# Nanobody design against a bacterial DNA base-flipping protein

Target, a bacterial DNA base-flipping protein: MDNHDSFPQRVYQIVAAIPEGYVTTYGEIAALAGSPRAARQVGGVLKRLPEGSRLPWHRVVNRQGVISLTGPDLQRQRQALLSEGVMVSGDGHIDMLRYRWRY

Starting nanobody, numbered sequentially along its chain: QVQLVETGGGLVQPGGSLRLSCTASGYSSGVLLTNWVRQAPGKGLEWLSGIIVFSNKTYYVDSVKGRFTISRDNAKNTLYLQMNSLQPDDTAVYFCARSLTFSPSVESIAYWGQGTQVTVSS

Folding the sequences together gives this model.
């Protein structure tokens, strides 16, 4: 590793770099953080963010390109993505060919 | 502040090889990609290769694929570029560079080294 950042710190730095109008997956963040099998741990790190965090966690979706939250939380994430120009179906599906962060 | 120092440049015959090194000192938060860039005489900057800071994922411009290999040594905080099958049009100043994004482009670079001259000539 080029530095001594903890796994959560790596996740924060990667998520902060996701541009508006794009999404990526928990698995891609895990791979970029050097722990490609740690997608579940990425989810845990993002779930533990304090209320009011400005980290763009809403730009992170599951491997199928679907918002993994339910109910009001799904709609909140969906609205955040819609406001950034990312089309999201009513049940939280995103066209990953169009919106996936490719660098 | 981070400082980047390139070494390993020099004069080499066509078909030869060189290994460039880049040693980093100081601290830089948020660096996600480390890169090699070159500037040939009278030309603009050309991004060549990058490696992701936290993983071994690498990227290359098509013109150097198969001839150049980017690598790093985390313990020494050193980035390398192994350059094989060098030709006169590889003559350039080579820069070590660091980005705060994953974009493989000159425009994404936040920190630059001083550069090291590589000259390929018979």
């Amino acid at each position: 590793m080029d530095n001594h950042d903890s796994f959560p710190q790596r996740v924060y730095q990667i998520v902060a770099a996701i541009p508006e109008g794009y999404v990526t997956t928990y698995g891609e963040i895990a791979a970029l953080a050097g722990s490609p099998r740690a997608a579940r741990q990425v989810g845990g790190v993002l779930k533990r963010l304090p209320e009011g965090s400005r980290l763009p966690w809403h730009r992170v979706v599951n491997r199928q390109g679907v918002i993994s939250l339910t109910g009001p939380d799904l709609q909140r994430q969906r609205q955040a993505l819609l406001s950034e120009g990312v089309m999201v179906s009513g049940d939280g599906h995103i066209d990953m060919l169009r919106y996936r962060w490719r660098y | 502040q981070v400082q980047l120092v390139e070494t390993g440049g020099g004069l080499v015959q066509p078909g030869g090889s060189l290994r460039l090194s880049c040693t980093a000192s100081g601290y830089s938060s948020g660096v996600l990609l480390t890169n090699w860039v070159r500037q040939a005489p009278g030309k603009g900057l050309e991004w060549l290769s990058g490696i992701i800071v936290f993983s071994n994922k690498t990227y290359y411009v098509d013109s150097v694929k198969g001839r150049f290999t980017i690598s790093r040594d985390n313990a020494k905080n050193t980035l390398y570029l192994q350059m094989n099958s060098l030709q006169p049009d590889d003559t350039a100043v080579y820069f070590c560079a660091r980005s705060l994004t994953f974009s493989p482009s000159v425009e994404s670079i936040a920190y630059w080294g001083q550069g090291t001259q590589v000259t390929v000539s018979s």

All structures and binding changes here are predicted by computation rather than measured.

## CDR3 and CDR2 at the target's helices and C-terminus

In trial 1, alanine in place of Pro104 is predicted to reduce affinity sharply compared with the starting design. This CDR3 proline only grazes the target's Tyr103, yet the variant cannot be placed on the target with confidence. Proline restricts the backbone, so its value may lie in shaping the loop. The starting design remains the current lead.

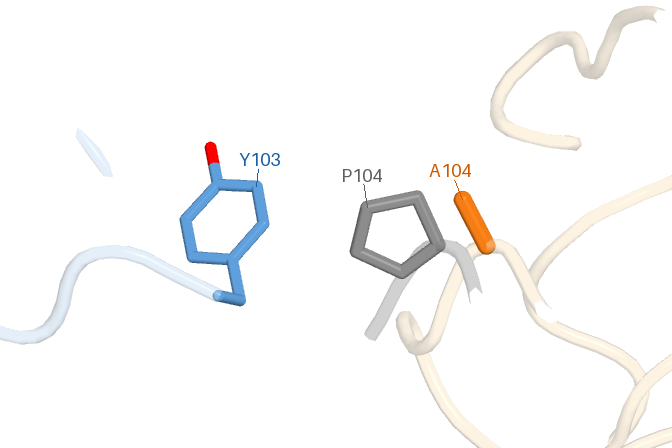
Alanine (orange) in place of Pro104 (gray), with the target's Tyr103 in blue. Dashes in these pictures mark polar contacts in a single prediction; the discussion ignores those that don't recur across predictions.

If we introduce glycine in place of Ser55 and tyrosine in place of Lys57 in trial 2, we see much looser predicted binding. In the current lead, Ser55 brushes the target's Ala31, Leu32 and Gly34, and Lys57 brushes its Tyr103. The variant has no reliable pose. Added flexibility in CDR2 or the lost charge could be responsible, and neither mutation is kept.

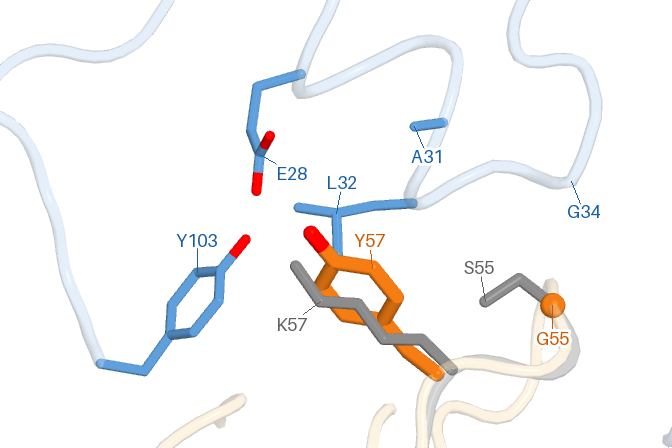
Glycine at 55 and tyrosine at 57, overlaid on the earlier pose, with target Glu28, Ala31, Leu32, Gly34 and Tyr103.

In trial 3, tyrosine in place of Phe54 with phenylalanine in place of Tyr59 greatly increases predicted affinity. Phe54 rests against the target's Asn3, Arg10, Ile14 and Ala33. Tyr54 lies against Asp5, Arg10 and Ala33 and hydrogen-bonds to Asp5 and Gln13. Phe59 settles onto target Tyr103, which Tyr59 only skims. Elsewhere, binder Asn77 meets target Met1, while binder Gly30 loses its backbone hydrogen bond to Gln13. The trial cannot apportion credit, and both mutations enter the current lead.

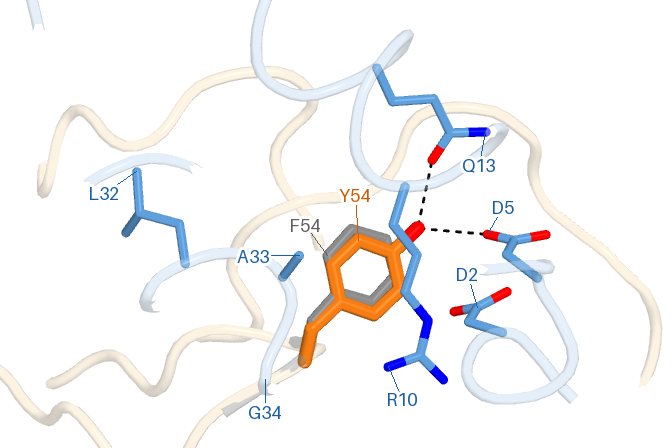
Tyrosine in place of Phe54, with target residues including Asp5, Arg10, Gln13 and Ala33.

When we put histidine in place of Lys57 in trial 4, predicted affinity falls. Lys57 now has no stable contact, whereas His57 lightly touches target Tyr103, and binder Phe102 gains contact with target Ala17. These contacts do not explain the decline, though losing lysine's positive charge might. Lysine stays.

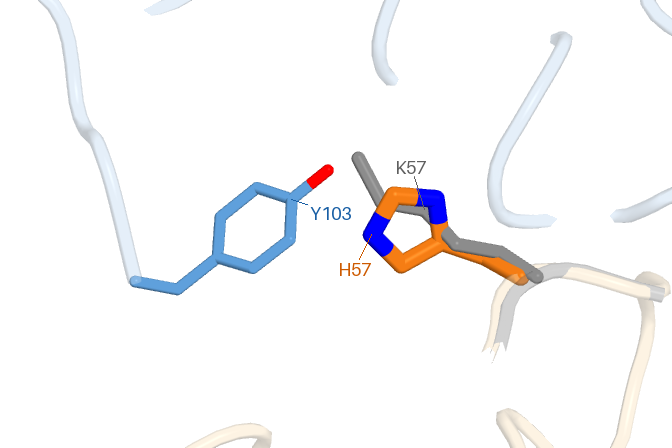
Histidine in place of Lys57, with target Tyr103.

Carrying leucine in place of Ile52 and phenylalanine in place of Tyr54, the modelled complex of trial 5 appears far less stable than the current lead. Either residue at 52 just reaches target Leu32. Phe54 keeps the packing against the target's Asp5, Arg10 and Ala33 but lacks tyrosine's hydrogen bonds, and binder Phe102 again picks up Ala17. The cause could be the missing hydroxyl or the altered branching at 52. Both mutations are dropped.

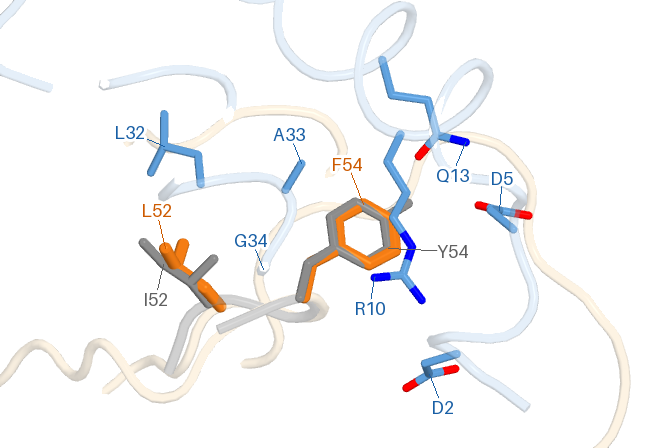
Leucine at 52 and phenylalanine at 54, with target residues including Asp5, Arg10, Gln13 and Leu32.

## CDR1 and CDR2 around the target's Gln13 and Leu32

In trial 6, arginine in place of Ser28 with leucine in place of Gly30 is predicted to reduce affinity greatly. These small CDR1 residues make glancing contact with the target's Asp2 and Gln13, respectively. The variant gives no dependable pose, so crowding by the larger side chains is only a conjecture. The current lead is unchanged.

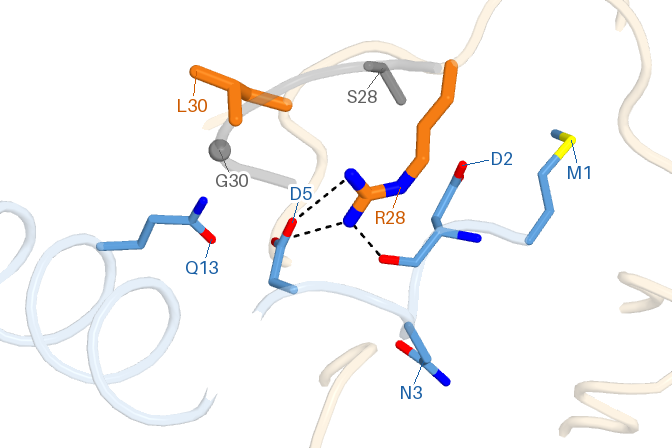
Arginine at 28 and leucine at 30, with target Met1, Asp2, Asn3, Asp5 and Gln13.

If we introduce phenylalanine in place of Ser55 in trial 7, we see looser predicted binding. The ring presses against the target's Ala31 and Leu32, which serine scarcely reaches, but binder Tyr54 loses its packing against Asp5. A bulky ring here may disturb its neighbor, and serine is retained.

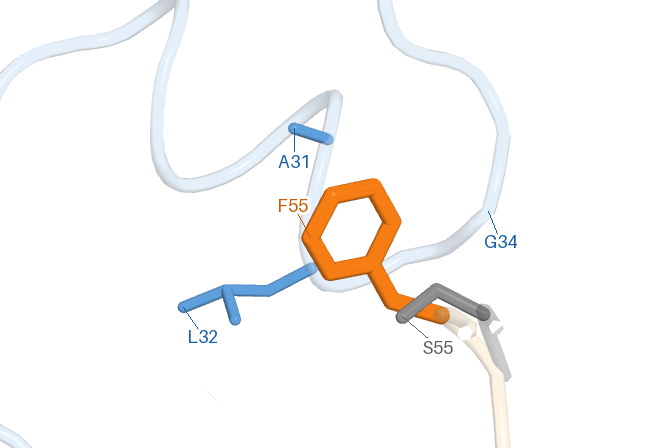
Phenylalanine in place of Ser55, with target Ala31, Leu32 and Gly34.

In trial 8, leucine in place of Gly30 with valine in place of Lys57 strongly decreases predicted affinity. Beforehand, Gly30 skims target Gln13 and Lys57 has no persistent partner. Afterward, the pose is too uncertain to interpret. Leu30 also appears in trial 6, hinting that this position needs glycine's size or flexibility, but it is never tested alone. Neither mutation is kept.

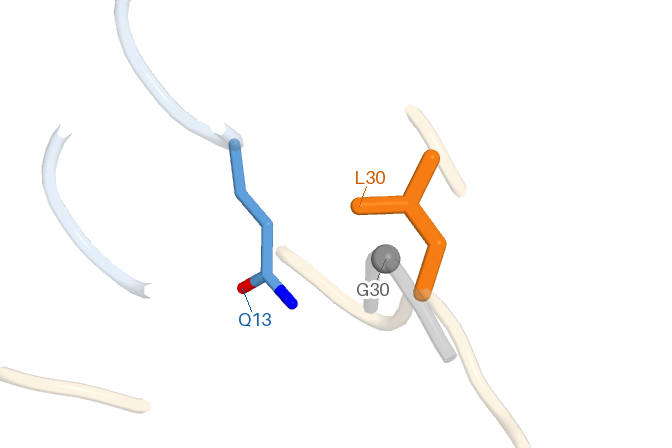
Leucine in place of Gly30, with target Gln13.

When we put lysine in place of Tyr27 in trial 9, predicted affinity roughly holds. Tyr27 hydrogen-bonds to target Asp5, while lysine finds no lasting contact. That bond seems dispensable, perhaps because water can replace it. The current lead keeps tyrosine.

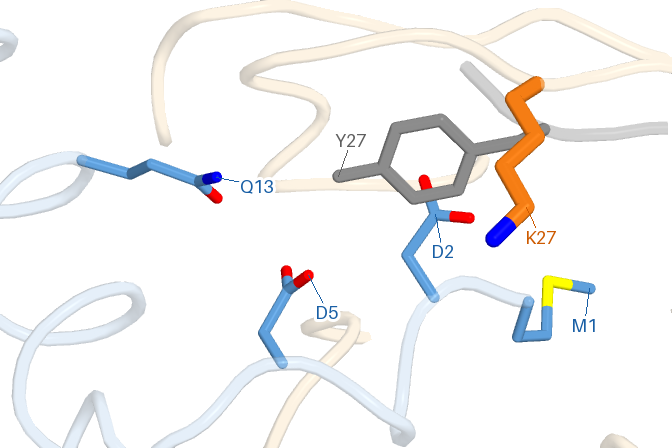
Lysine in place of Tyr27, with target Met1, Asp2, Asp5 and Gln13.

## The surface around the target's Trp101, Tyr103 and Glu28

Carrying lysine in place of Leu100 and leucine in place of Phe102, the modelled complex of trial 10 appears more stable than the current lead. Leu100 has no regular contact, and Lys100 only grazes target Ala17. Leu102 retains phenylalanine's packing against the target's Leu32, Trp101 and Tyr103 but gives up Ile14, which the binder's own Leu32 and Tyr54 now reach. The smaller side chain may let these residues close in, though its effect cannot be separated from the lysine's. Both mutations carry forward.

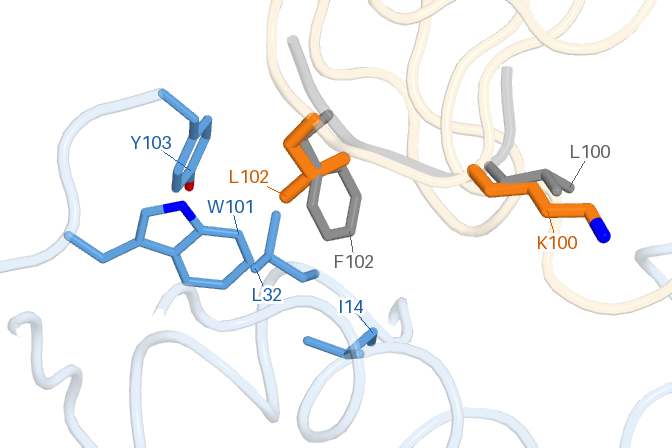
Lysine at 100 and leucine at 102, with target Ile14, Leu32, Trp101 and Tyr103.

In trial 11, arginine in place of Lys57 is predicted to enhance affinity. Lysine sits at the fringe of the target's Glu28 and Tyr103, whereas arginine forms a salt bridge with Glu28. Since both are positive, the gain probably comes from arginine's reach and broad guanidinium group. Arg57 joins the current lead.

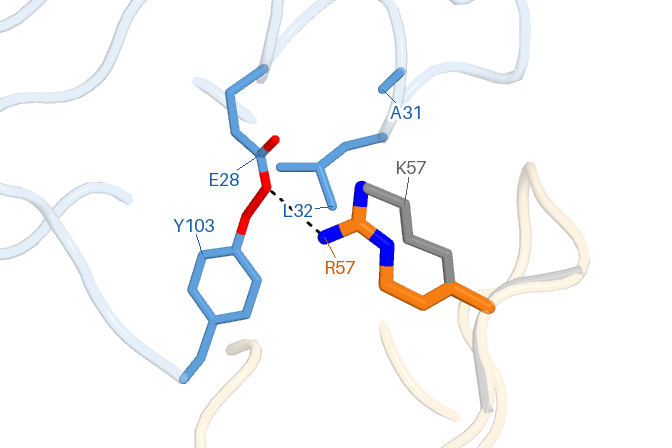
Arginine in place of Lys57, with target Glu28, Ala31, Leu32 and Tyr103.

## CDR2 side chains and the target's N-terminus

If we introduce phenylalanine in place of Tyr54 alone in trial 12, we see essentially steady predicted binding. The ring still lies against the target's Asp5, Arg10, Ile14 and Ala33, although the Asp2 contact and the hydrogen bonds to Asp5 and Gln13 disappear. Ring packing therefore seems to matter more than the hydroxyl. This points toward positions 59 and 52 as contributors in trials 3 and 5, though the surrounding sequence differs. Tyr54 stays.

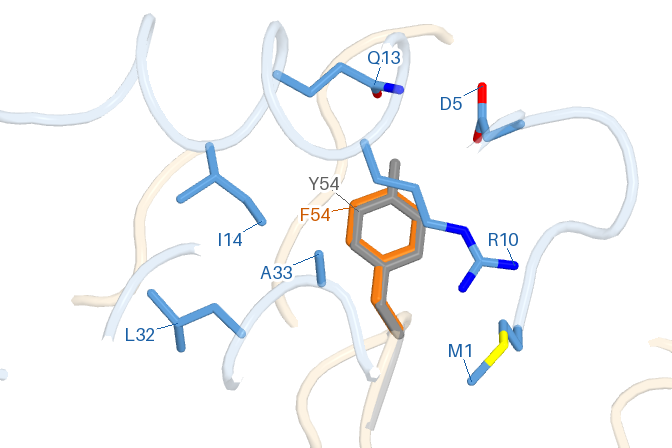
Phenylalanine in place of Tyr54, with target residues including Asp5, Arg10, Gln13, Ile14 and Ala33.

In trial 13, histidine in place of Arg57 decreases predicted affinity. The salt bridge to target Glu28 vanishes with no stable contact to replace it, and binder Asn77 leaves target Met1. Histidine is shorter and mostly uncharged, which likely makes it a poor partner for glutamate. Arginine is retained.

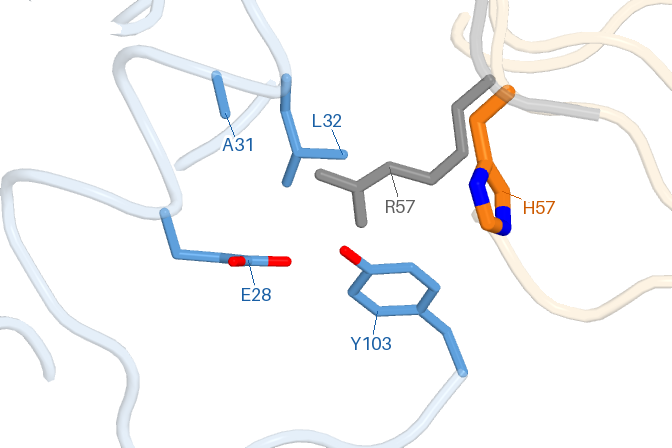
Histidine in place of Arg57, with target Glu28, Ala31, Leu32 and Tyr103.

When we put isoleucine in place of Ser55 in trial 14, predicted affinity rises. Serine's faint contacts with the target's Ala31, Leu32 and Gly34 give way to hydrophobic packing against Leu32. Binder Arg57 adds a hydrogen bond to target Tyr103, although binder Asn77 loses Met1. Unlike phenylalanine in trial 7, isoleucine appears to fill this space without pulling Tyr54 off Asp5. It enters the current lead.

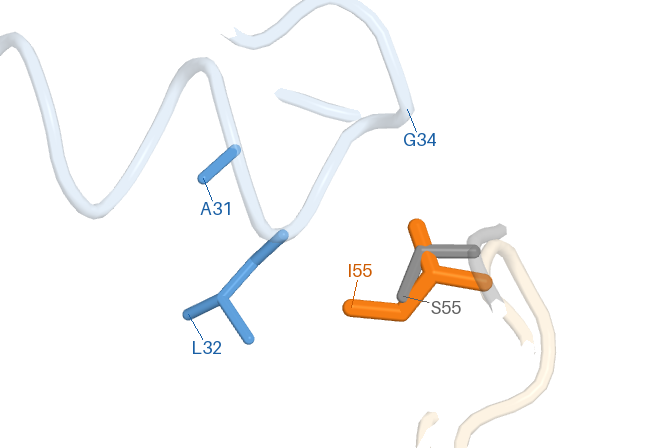
Isoleucine in place of Ser55, with target Ala31, Leu32 and Gly34.

Carrying valine in place of Thr34, the modelled complex of trial 15 appears far less stable than the current lead. This CDR1 threonine has no consistent target contact, while valine rests against target Met1, so the contacts leave the loss unexplained. Because the side chains are similar in size, threonine's hydroxyl may be supporting the binder's own structure. Thr34 stays.

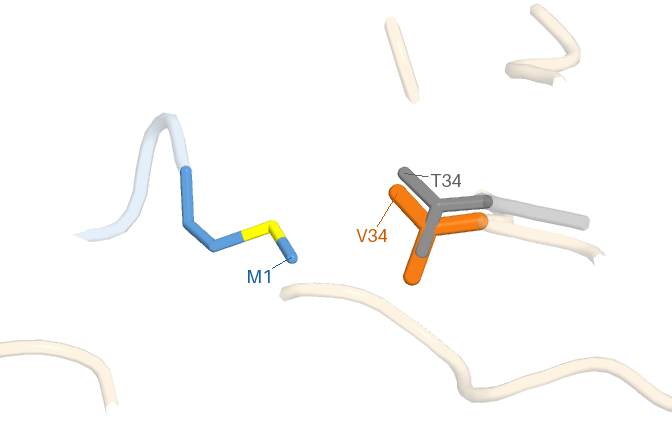
Valine in place of Thr34, with target Met1.

In trial 16, valine in place of Arg57 is predicted to reduce affinity. Short and nonpolar, valine loses both the salt bridge to target Glu28 and the hydrogen bond to Tyr103. Binder Tyr27 gains a hydrogen bond to target Asp5 and binder Asn77 returns to Met1, but these apparently do not compensate. The mutation is discarded.

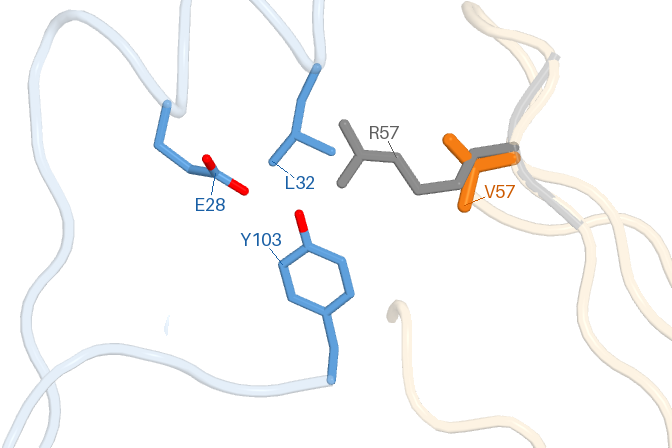
Valine in place of Arg57, with target Glu28, Leu32 and Tyr103.

## The whole interface

The best design is that of trial 14, predicted to bind far better than the start. It carries the mutations to Tyr54, Ile55, Arg57, Phe59, Lys100 and Leu102, and its interface is modelled with confidence.

Final sequence: QVQLVETGGGLVQPGGSLRLSCTASGYSSGVLLTNWVRQAPGKGLEWLSGIIVYINRTFYVDSVKGRFTISRDNAKNTLYLQMNSLQPDDTAVYFCARSKTLSPSVESIAYWGQGTQVTVSS

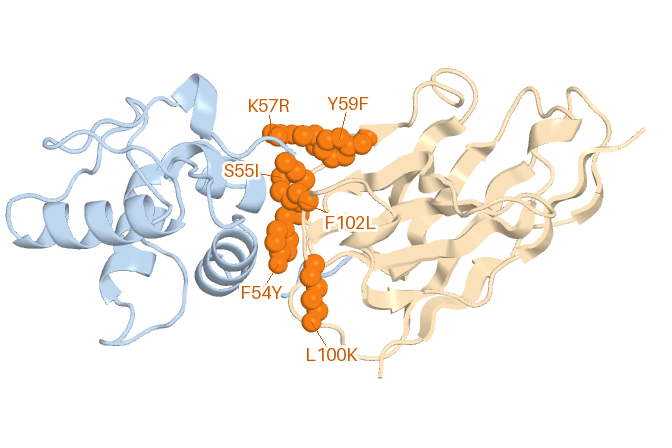
The final complex, with the target pale blue, the binder pale orange and side chains that differ from the start as orange spheres.

The predictions favor an interface carried mainly by CDR2. Position 54 suits an aromatic ring against the target's Asp5, Arg10, Ile14 and Ala33, with the hydroxyl apparently optional. Position 55 suits a medium-sized aliphatic side chain against target Leu32. Position 57 calls for a long, positive side chain, preferably arginine, to engage target Glu28 and Tyr103.

Around this core, the binder's Phe59 covers target Tyr103, and its Leu102 meets the target's Leu32, Trp101 and Tyr103, although each is favored only as part of a paired change. The binder's Leu32 lies against target Gln13 and Ile14. Its Val53 and framework Asn74 meet target Met1, with Asn74 also hydrogen-bonding to Asn3.

The predictions argue against a bulky ring at 55, histidine or valine at 57, alanine at 104 and valine at 34, and less certainly against leucine at 30 or 52. They favor keeping Pro104 and Thr34 even though these make little or no contact with the target.